Designing a minibinder for a peptidoglycan DD-metalloendopeptidase family protein

The surface covered by this binder includes an exposed strand, hydrophobic patches on either side of it, and a scattering of charged side chains. It belongs to a peptidoglycan DD-metalloendopeptidase family protein from Betaproteobacteria. The 65-residue binder pairs its own strand with the target's and lays its helices over the surrounding surface.

Target sequence: MAASRARGVFIRARQGQEVKAIATGRVVFADWLRGFGNLLIVDHGGGYMSLYGNNEALRQPGDTVRAGDVVASVGASGGQEESGLYFEMRHQGKPFDPLQWAPPH

Starting binder: MPAFSFNFDRVIELLARDLGVSASDVHYVDDGERFSAGDLRLLDAIVEEAWRNRRDPAYWRRFAQ

Predicted structure:
């Protein structure tokens, strides 16, 4: 059980595939970050944020987005050979892992 | 207080569907598995700062400063 601290997921996908916002929000960070490539952070309110890494970002800080809006395209900008999306959720700035937060049953 | 209502498995399912891939293309990332400890600390610092400053437009516009 101590090893169930998933930070996020990496989803293998073809370069250029459209990355869509999971929920309505406002972009609060869009820049390159070592190890993560182009990183996009969207604030959804309620203390929740989503992070979209290893991409080719299409949005700028201050932009508002709606659920399903294209916000980036899949890339390999994080120095990984593998094309895909790095995705993470945060609550009040801290990693959010549903396995730790609300165990099933 | 209302809990975050997204089912995380459903979020992953939607992301995979939107990307045209299957759940087998989804890989959970633990601390240190894909990223160095230093890179993770930097990410955490960036996120914490963004969280603390999320309502300040001057903060949002910082690029390469």
């Amino acid at each position: 059980m101590a090893a169930s601290r998933a930070r996020g997921v990496f989803i293998r996908a073809r370069q250029g595939q459209e990355v869509k916002a999971i929920a309505t929000g406002r972009v609060v960070f869009a820049d390159w970050l070592r190890g993560f490539g182009n990183l996009l952070i969207v604030d959804h309110g309620g203390g929740y944020m989503s992070l979209y890494g290893n991409n080719e970002a299409l949005r700028q800080p201050g932009d508002t987005v709606r659920a399903g809006d294209v916000v980036a395209s899949v890339g390999a900008s994080g120095g990984q050979e593998e094309s895909g999306l790095y995705f993470e959720m945060r609550h009040q700035g801290k990693p959010f892992d549903p396995l730790q937060w609300a165990p099933p049953h | 207080m209302p809990a975050f209502s997204f089912n995380f498995d459903r979020v992953i399912e939607l992301l995979a569907r939107d990307l045209g891939v299957s759940a087998s293309d989804v890989h959970y990332v633990d601390d240190g598995e894909r990223f160095s400890a230093g890179d993770l600390r930097l990410l955490d610092a960036i996120v914490e700062e963004a969280w603390r400053n999320r309502r300040d437009p001057a903060y949002w516009r910082r690029f390469a400063q």

All structures here, and all judgments of whether binding rises, falls or holds, are computed rather than measured. Each variant is made from the best design so far and compared with it. Mutations are always in the binder, and the residues they contact are the target's.

1. H27E changes a histidine on the binder's strand that pairs its backbone with the target's Phe10 and hydrogen-bonds to Arg12. With this mutation, the target is predicted to be bound about as well as by the starting design. Glu27 keeps the backbone pairing and forms a salt bridge with Arg12, but it also sits near the target's Glu82, so attraction and repulsion may cancel. The starting design stays.

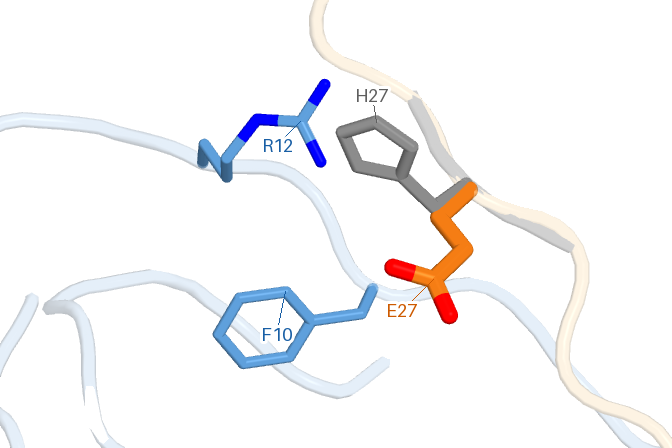
H27E beside target Phe10 and Arg12, with the old side chain in gray, the new one in orange and the target's residues in blue. Each close-up shows one of several predicted models, with close polar atoms joined by dashes; only those that persist from model to model count as bonds in the text.

2. D44S replaces an aspartate in the binder's second helix that forms salt bridges with Arg7 and Arg90. The computed outcome is flat for binding. Ser44 only grazes Arg90, so the bridges seem to contribute little overall, as often happens when water competes for charged groups. Asp44 is kept.

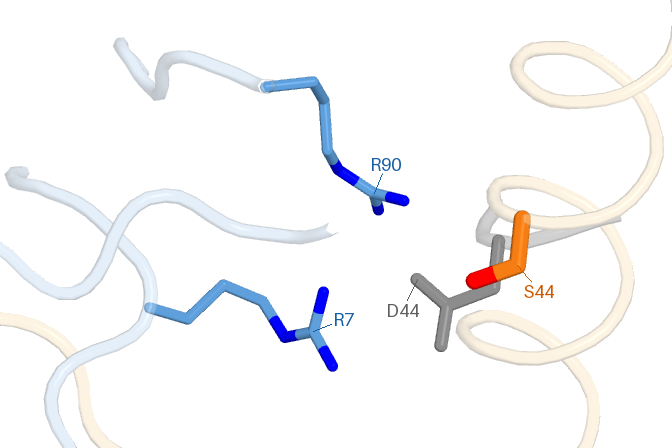
D44S with target Arg7 and Arg90.

3. F6L alters a residue in the binder's opening loop that rests on Ile22 and Ala23. Incorporating it is not expected to alter affinity. Leu6 still reaches Ile22, while the binder's Phe4 picks up Ala23 and His44, perhaps making up for the missing ring. The mutation is not adopted.

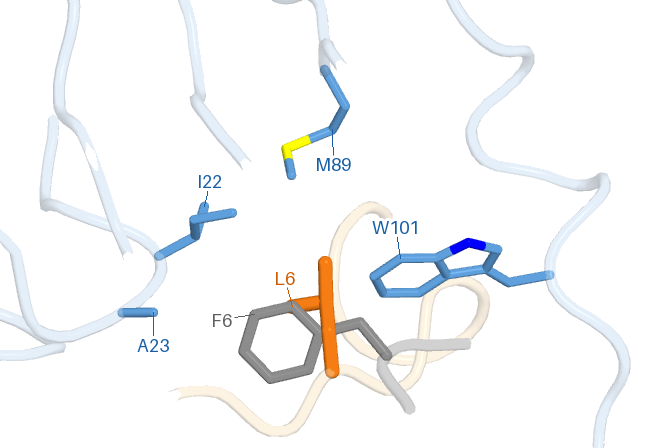
F6L with target Ile22, Ala23, Met89 and Trp101.

4. F6I puts a different branched side chain in place of the same ring over Ile22 and Ala23. Predicted affinity is again retained. Ile6 lies against Tyr48 instead, which suggests that this loop has several comparable ways to settle. Phe6 remains.

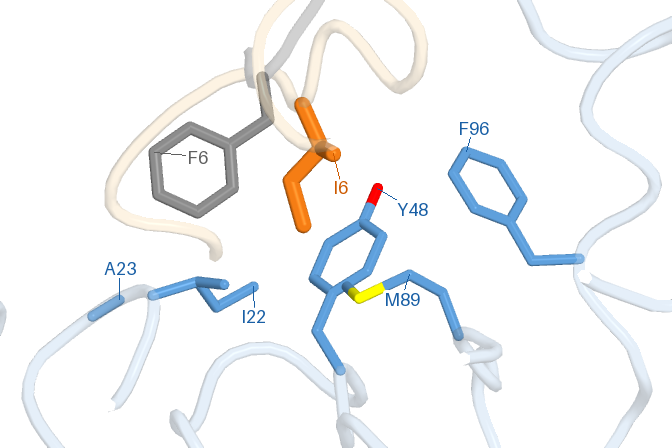
F6I with target Ile22, Ala23, Tyr48, Met89 and Phe96.

5. F4L, F35H and D39E come together. The binder's Phe4 touches Tyr48 and Trp101, its Phe35 touches Gly35, Phe36 and Tyr86, and its Asp39 forms a salt bridge with the target's Arg34. For modelled binding, the set is inconsequential and is not kept. His35 preserves the ring contacts and adds a hydrogen bond to the backbone of Gly35, but Leu4 loses Trp101 and Glu39 loses the salt bridge. Gains and losses may offset each other.

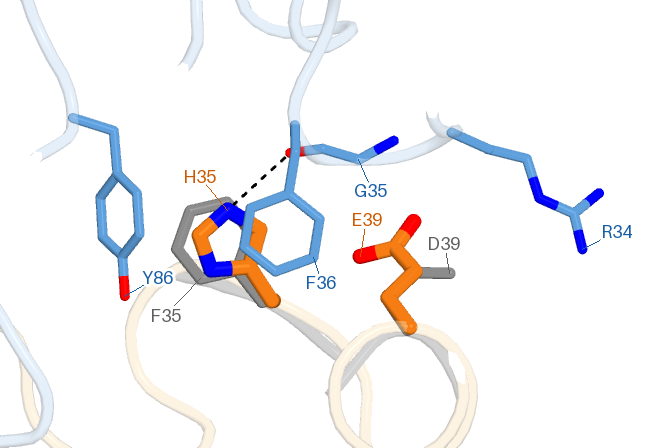
F35H and D39E with target Arg34, Gly35, Phe36 and Tyr86.

6. R34Y changes the binder's own Arg34, a loop residue lying on Phe10. In the model, it makes the binder no more or less sticky toward the target. Tyr34 covers Phe10 and also reaches Gln80, so a ring can apparently stand in for arginine's long side chain. The arginine stays.

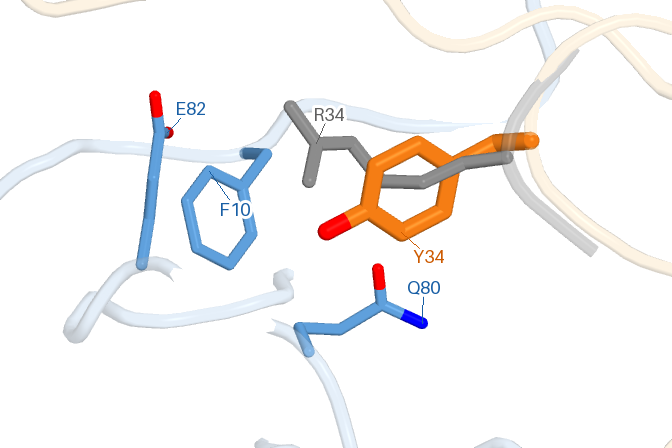
R34Y with target Phe10, Gln80 and Glu82.

7. V21I, E48R and R61Y are combined. The binder's Val21 rests on Ala13, Glu48 skims Gln92, Gly93 and Lys94, and Arg61 has no lasting contact. Following these mutations, the target is predicted to be bound worse, and they are dropped. Ile21 adds contact with Ile11, but the binder's Leu19 loses Ala13 and Leu85. Arg48 makes no steady contact, and Tyr61 hardly meets the target. Crowding by the isoleucine or repulsion between Arg48 and the target's Lys94 could be responsible, but neither is tested alone.

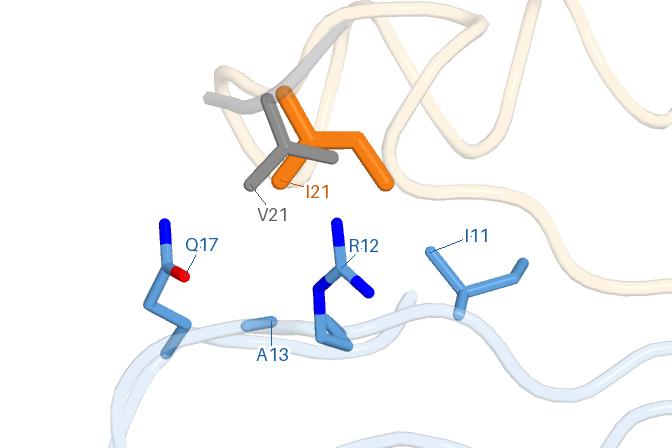
V21I with target Ile11, Arg12, Ala13 and Gln17.

8. L19N, V21K and L40F follow. Leu19, at the end of the binder's first helix, nestles among Ile11, Ala13, Gln17 and Leu85, while Val21 touches Ala13 and Leu40 touches Arg7. The computed outcome is negative for binding, so none is kept. Of those partners, Asn19 holds only Gln17. Lys21 lies along Arg12 and Ala13, and Phe40 adds Phe36. Lost hydrophobic packing at position 19 is a plausible cause, as is placing a lysine beside the target's Arg12.

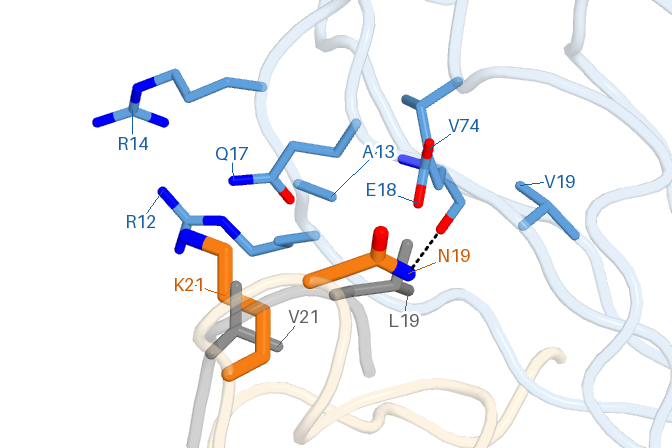
L19N and V21K with target Arg12, Ala13, Gln17, Val19 and Val74.

9. D18E, D30Y and R61Q change an aspartate lying against Lys20, another that brushes Arg5 and Ala6, and an arginine with no steady partner. Incorporating them is predicted to leave affinity about the same. Glu18 forms a salt bridge with Lys20, Tyr30 packs against Arg5, Ala6 and Leu99, and Gln61 stays free. Extra contacts evidently need not add up to a predicted gain, and the starting design remains the best so far.

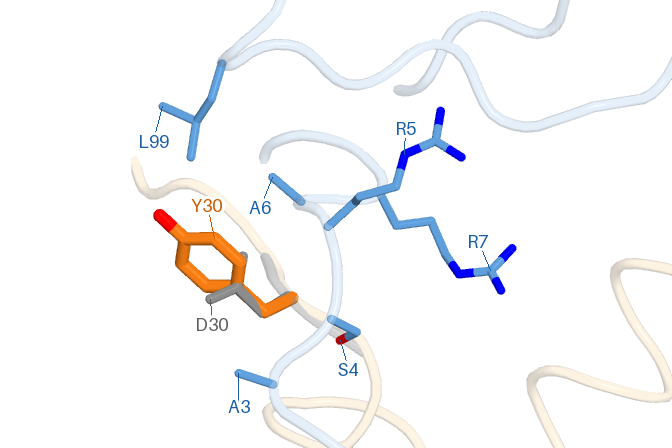
D30Y with target Ser4, Arg5, Ala6, Arg7 and Leu99.

10. H27T returns to the strand histidine that pairs with Phe10 and hydrogen-bonds to Arg12. Computed affinity is retained. Thr27 gives up Arg12 but keeps the backbone pairing. Together with H27E, this suggests that the backbone matters more here than the side chain. His27 stays.

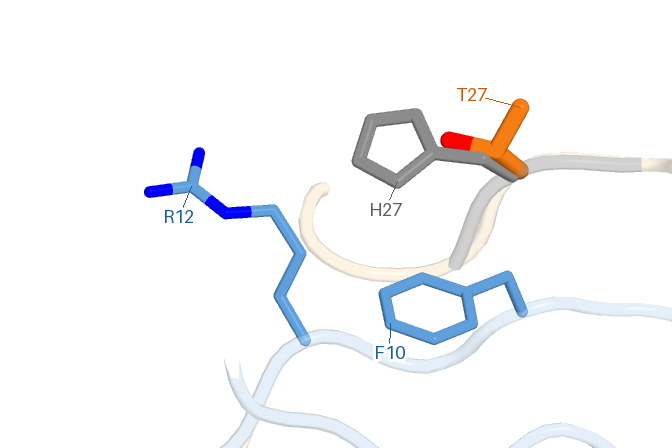
H27T with target Phe10 and Arg12.

11. F4Y adds a hydroxyl to the binder ring that touches Tyr48 and Trp101. For predicted binding, it makes little difference and is not adopted. Tyr4 leaves both partners and only brushes Pro104, so this end of the binder probably supplies little grip.

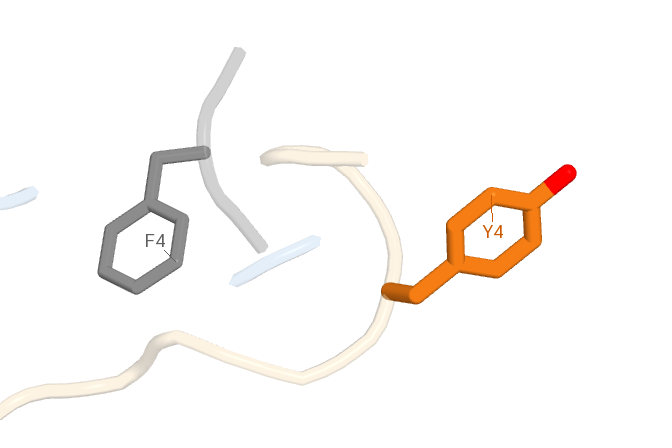
F4Y, with the old binder laid onto the new pose and no target residue close enough to be drawn.

12. M1L, F35H and I46L are made together. The binder's Met1 has no steady contact, Phe35 sits on Gly35, Phe36 and Tyr86, and Ile46, in the second helix, sits on Phe29 and Leu33. In the model, they render the binder stickier, and this becomes the best design so far. Leu1 remains free, Leu46 keeps the same partners, and His35 hydrogen-bonds to the backbone of Gly35 while staying against Phe36 and Tyr86. The binder's Asp30 and Arg34 also gain hydrogen bonds to Ser4 and Gln80. A polar ring may suit a site offering both aromatic neighbors and exposed backbone, but F35H also appeared in variant 5 without a net gain, so the credit belongs to the set.

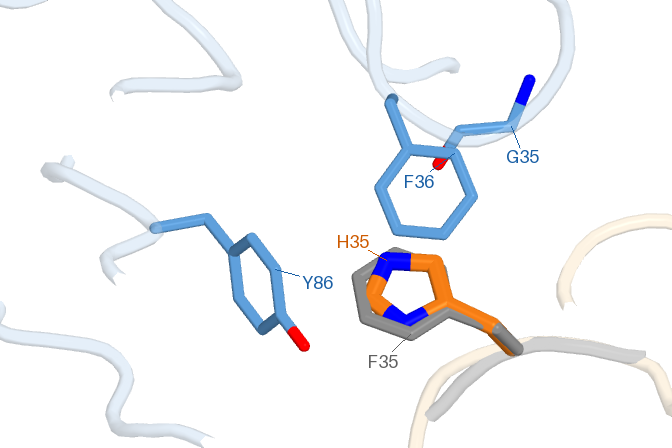
F35H with target Gly35, Phe36 and Tyr86.

13. D18E, D25G and D44F are applied to this new design. The binder's Asp18 touches Lys20, Asp25 meets Arg12 through both backbone pairing and a salt bridge, and Asp44 bridges Arg7 and Arg90. The target is predicted to be bound far worse, and the variant is discarded. The model finds no reliable placement for the binder, so new contacts cannot be read. Glycine may loosen the start of the strand pairing, or phenylalanine may fit poorly between the arginines where a small serine was tolerated.

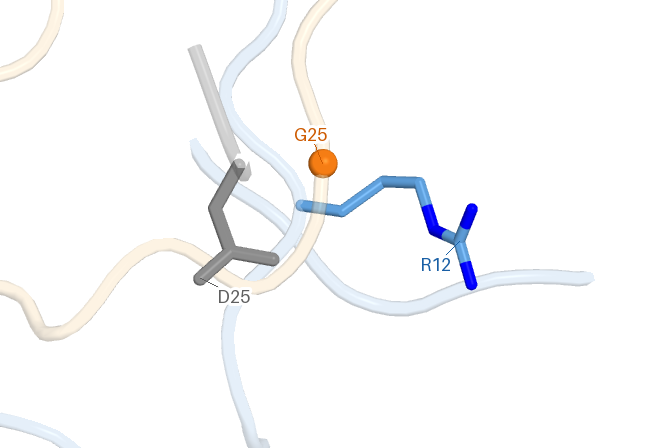
D25G with target Arg12.

14. D30G, R34A and E48N shorten binder side chains. In the best design so far, Asp30 hydrogen-bonds to Ser4 and Ala6, Arg34 engages Phe10, Gln80 and Glu82, and Glu48 touches Gly93 and forms a salt bridge with Lys94. The computed outcome is negative for binding, so the set is rejected. Gly30 and Asn48 barely reach the target, and Ala34 has no steady contact. The cost may be spread over these sites, and glycine could also make the strand floppier.

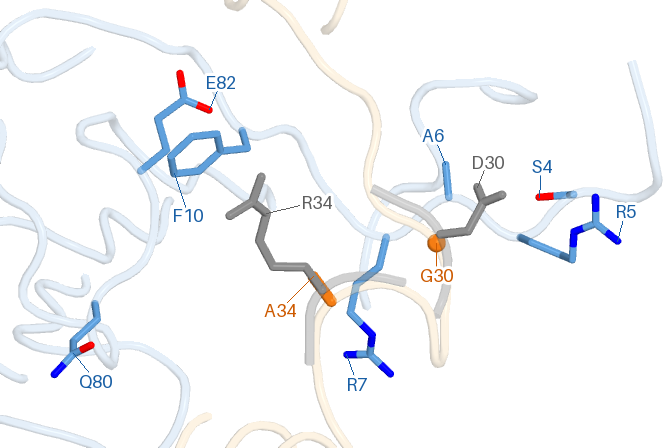
D30G and R34A with target Ser4, Arg5, Ala6, Phe10, Gln80 and Glu82.

15. D30R alone reverses the charge of the strand residue that hydrogen-bonds to Ser4 and Ala6. Incorporating it is predicted to boost affinity, and it is carried forward. Arg30 trades those bonds for packing along Ser4, Arg5 and Ala6. Farther away, the binder's Ala50 and Phe63 gain contact with Val28, and Phe63 with Ala30. A long side chain may lie well along this target loop, though Tyr30 also packed here in a variant with no net gain. The contacts explain the result only in part.

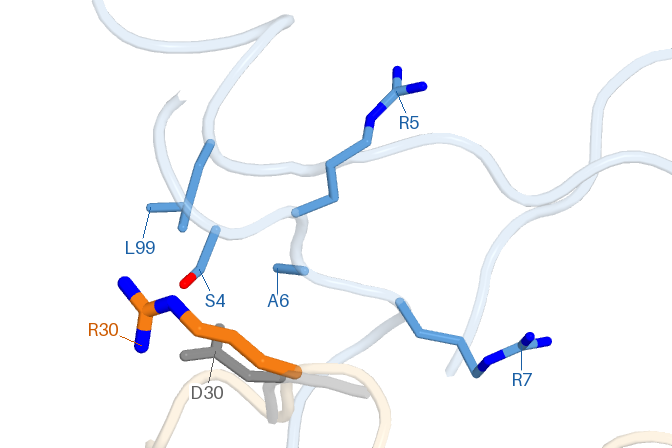
D30R with target Ser4, Arg5, Ala6, Arg7 and Leu99.

16. A16K changes a residue of the binder's first helix that only grazes Ile11. Predicted affinity is retained from the best design so far. Lys16 finds no steady partner and probably faces solvent. Ala16 is kept.

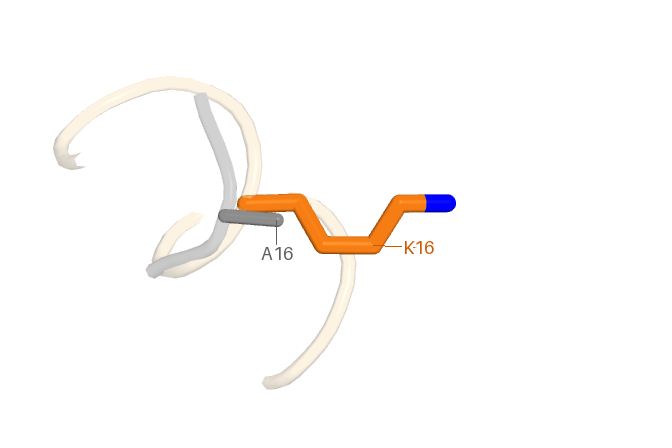
A16K, with no target residue close enough to be drawn.

17. V11F, L15K and A50G alter hydrophobic binder residues. Val11 and Leu15, in the first helix, both rest on Ile22 and Phe87, Leu15 also touches Ile11, and Ala50 lies on Val28. For modelled binding, the combination is very harmful and is dropped. Phe11 keeps its partners, but Lys15 leaves the hydrophobic patch and hydrogen-bonds to the backbone of Lys20, while Gly50 loses Val28. Putting a charge at a hydrophobic site is the likeliest cause, although the bulkier ring and a helix-weakening glycine may contribute.

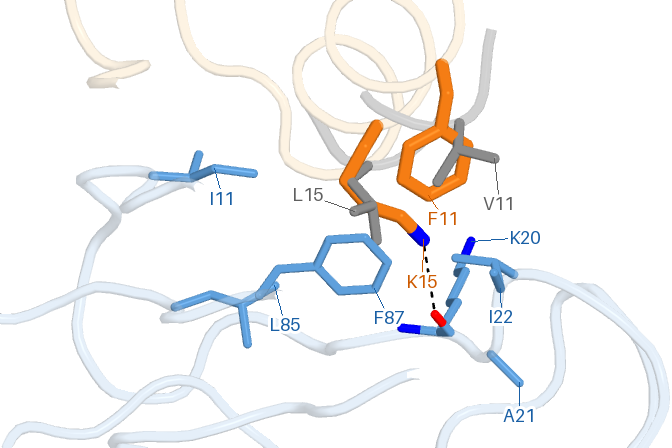
L15K and V11F with target Ile11, Lys20, Ile22, Leu85 and Phe87.

18. A16E, D18E and R34K change the binder's Ala16 near Ile11, its Asp18 on Lys20, and its Arg34, which touches Phe10, hydrogen-bonds to Gln80 and forms a salt bridge with Glu82. In the model, they make the binder far less sticky, and none is kept. Glu16 has no steady contact, Glu18 stays on Lys20, and Lys34 holds only Phe10. The binder's Ile12, Leu15 and Leu19 also lose Val9, Ile22 and Ile11, respectively. A shifted first helix and the lost polar contacts may both matter, but the size of the drop is hard to explain, since each position tolerated a change earlier.

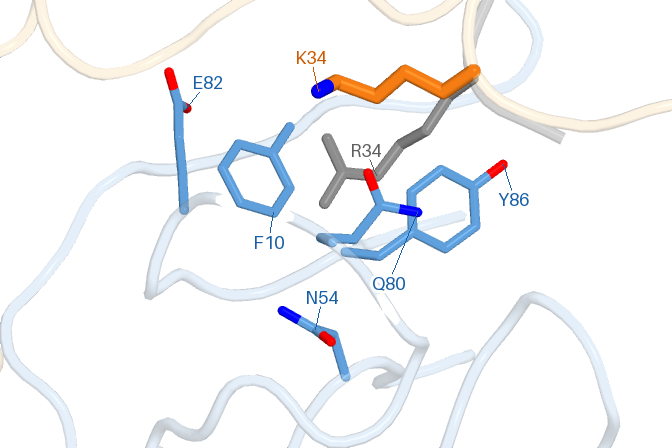
R34K with target Phe10, Asn54, Gln80, Glu82 and Tyr86.

The best design overall is variant 15, carrying M1L, D30R, F35H and I46L. It is predicted to bind far better than the starting design, and its interface is modelled with confidence.

Final binder: LPAFSFNFDRVIELLARDLGVSASDVHYVRDGERHSAGDLRLLDALVEEAWRNRRDPAYWRRFAQ

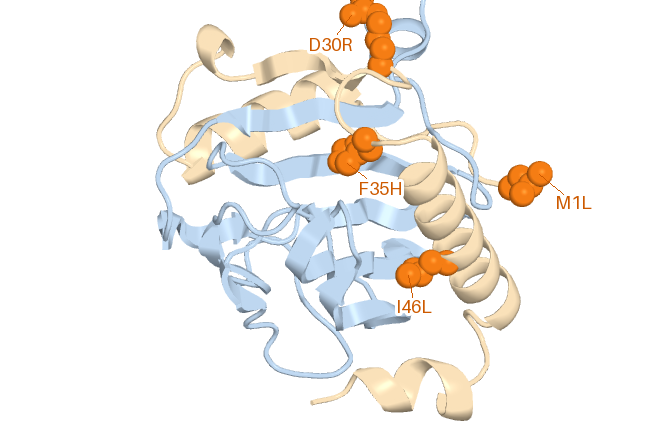
The final complex, with the target in pale blue, the binder in pale orange and the side chains that differ from the start as orange spheres.

The predictions favor a binder that keeps its backbone paired with the target from Arg7 to Arg12, through binder residues 25, 27 and 29. Beside this pairing, they favor aliphatic side chains at binder positions 11, 15 and 19 over the target's Ile11, Ile22, Leu85 and Phe87. On the other side, the binder's Leu43, Leu46 and Ala50 cover the patch formed by the target's Val28, Phe29, Leu33 and Phe36.

At the edges, the favored design has arginine at position 30 along the target's Ser4 to Ala6, arginine at 34 reaching Phe10, Gln80 and Glu82, and histidine at 35 by the target's Gly35. Only the first is shown to improve the prediction on its own. Binder positions 4, 6, 16 and 27 tolerate some substitutions, and serine can replace Asp44.

The predictions argue against polar or charged residues at binder positions 15 and 19, glycine at 25, 30 or 50, a bulky ring at 44, and alanine or lysine at 34. These cautions all come from combined mutations, so they mark likely risks rather than isolated causes.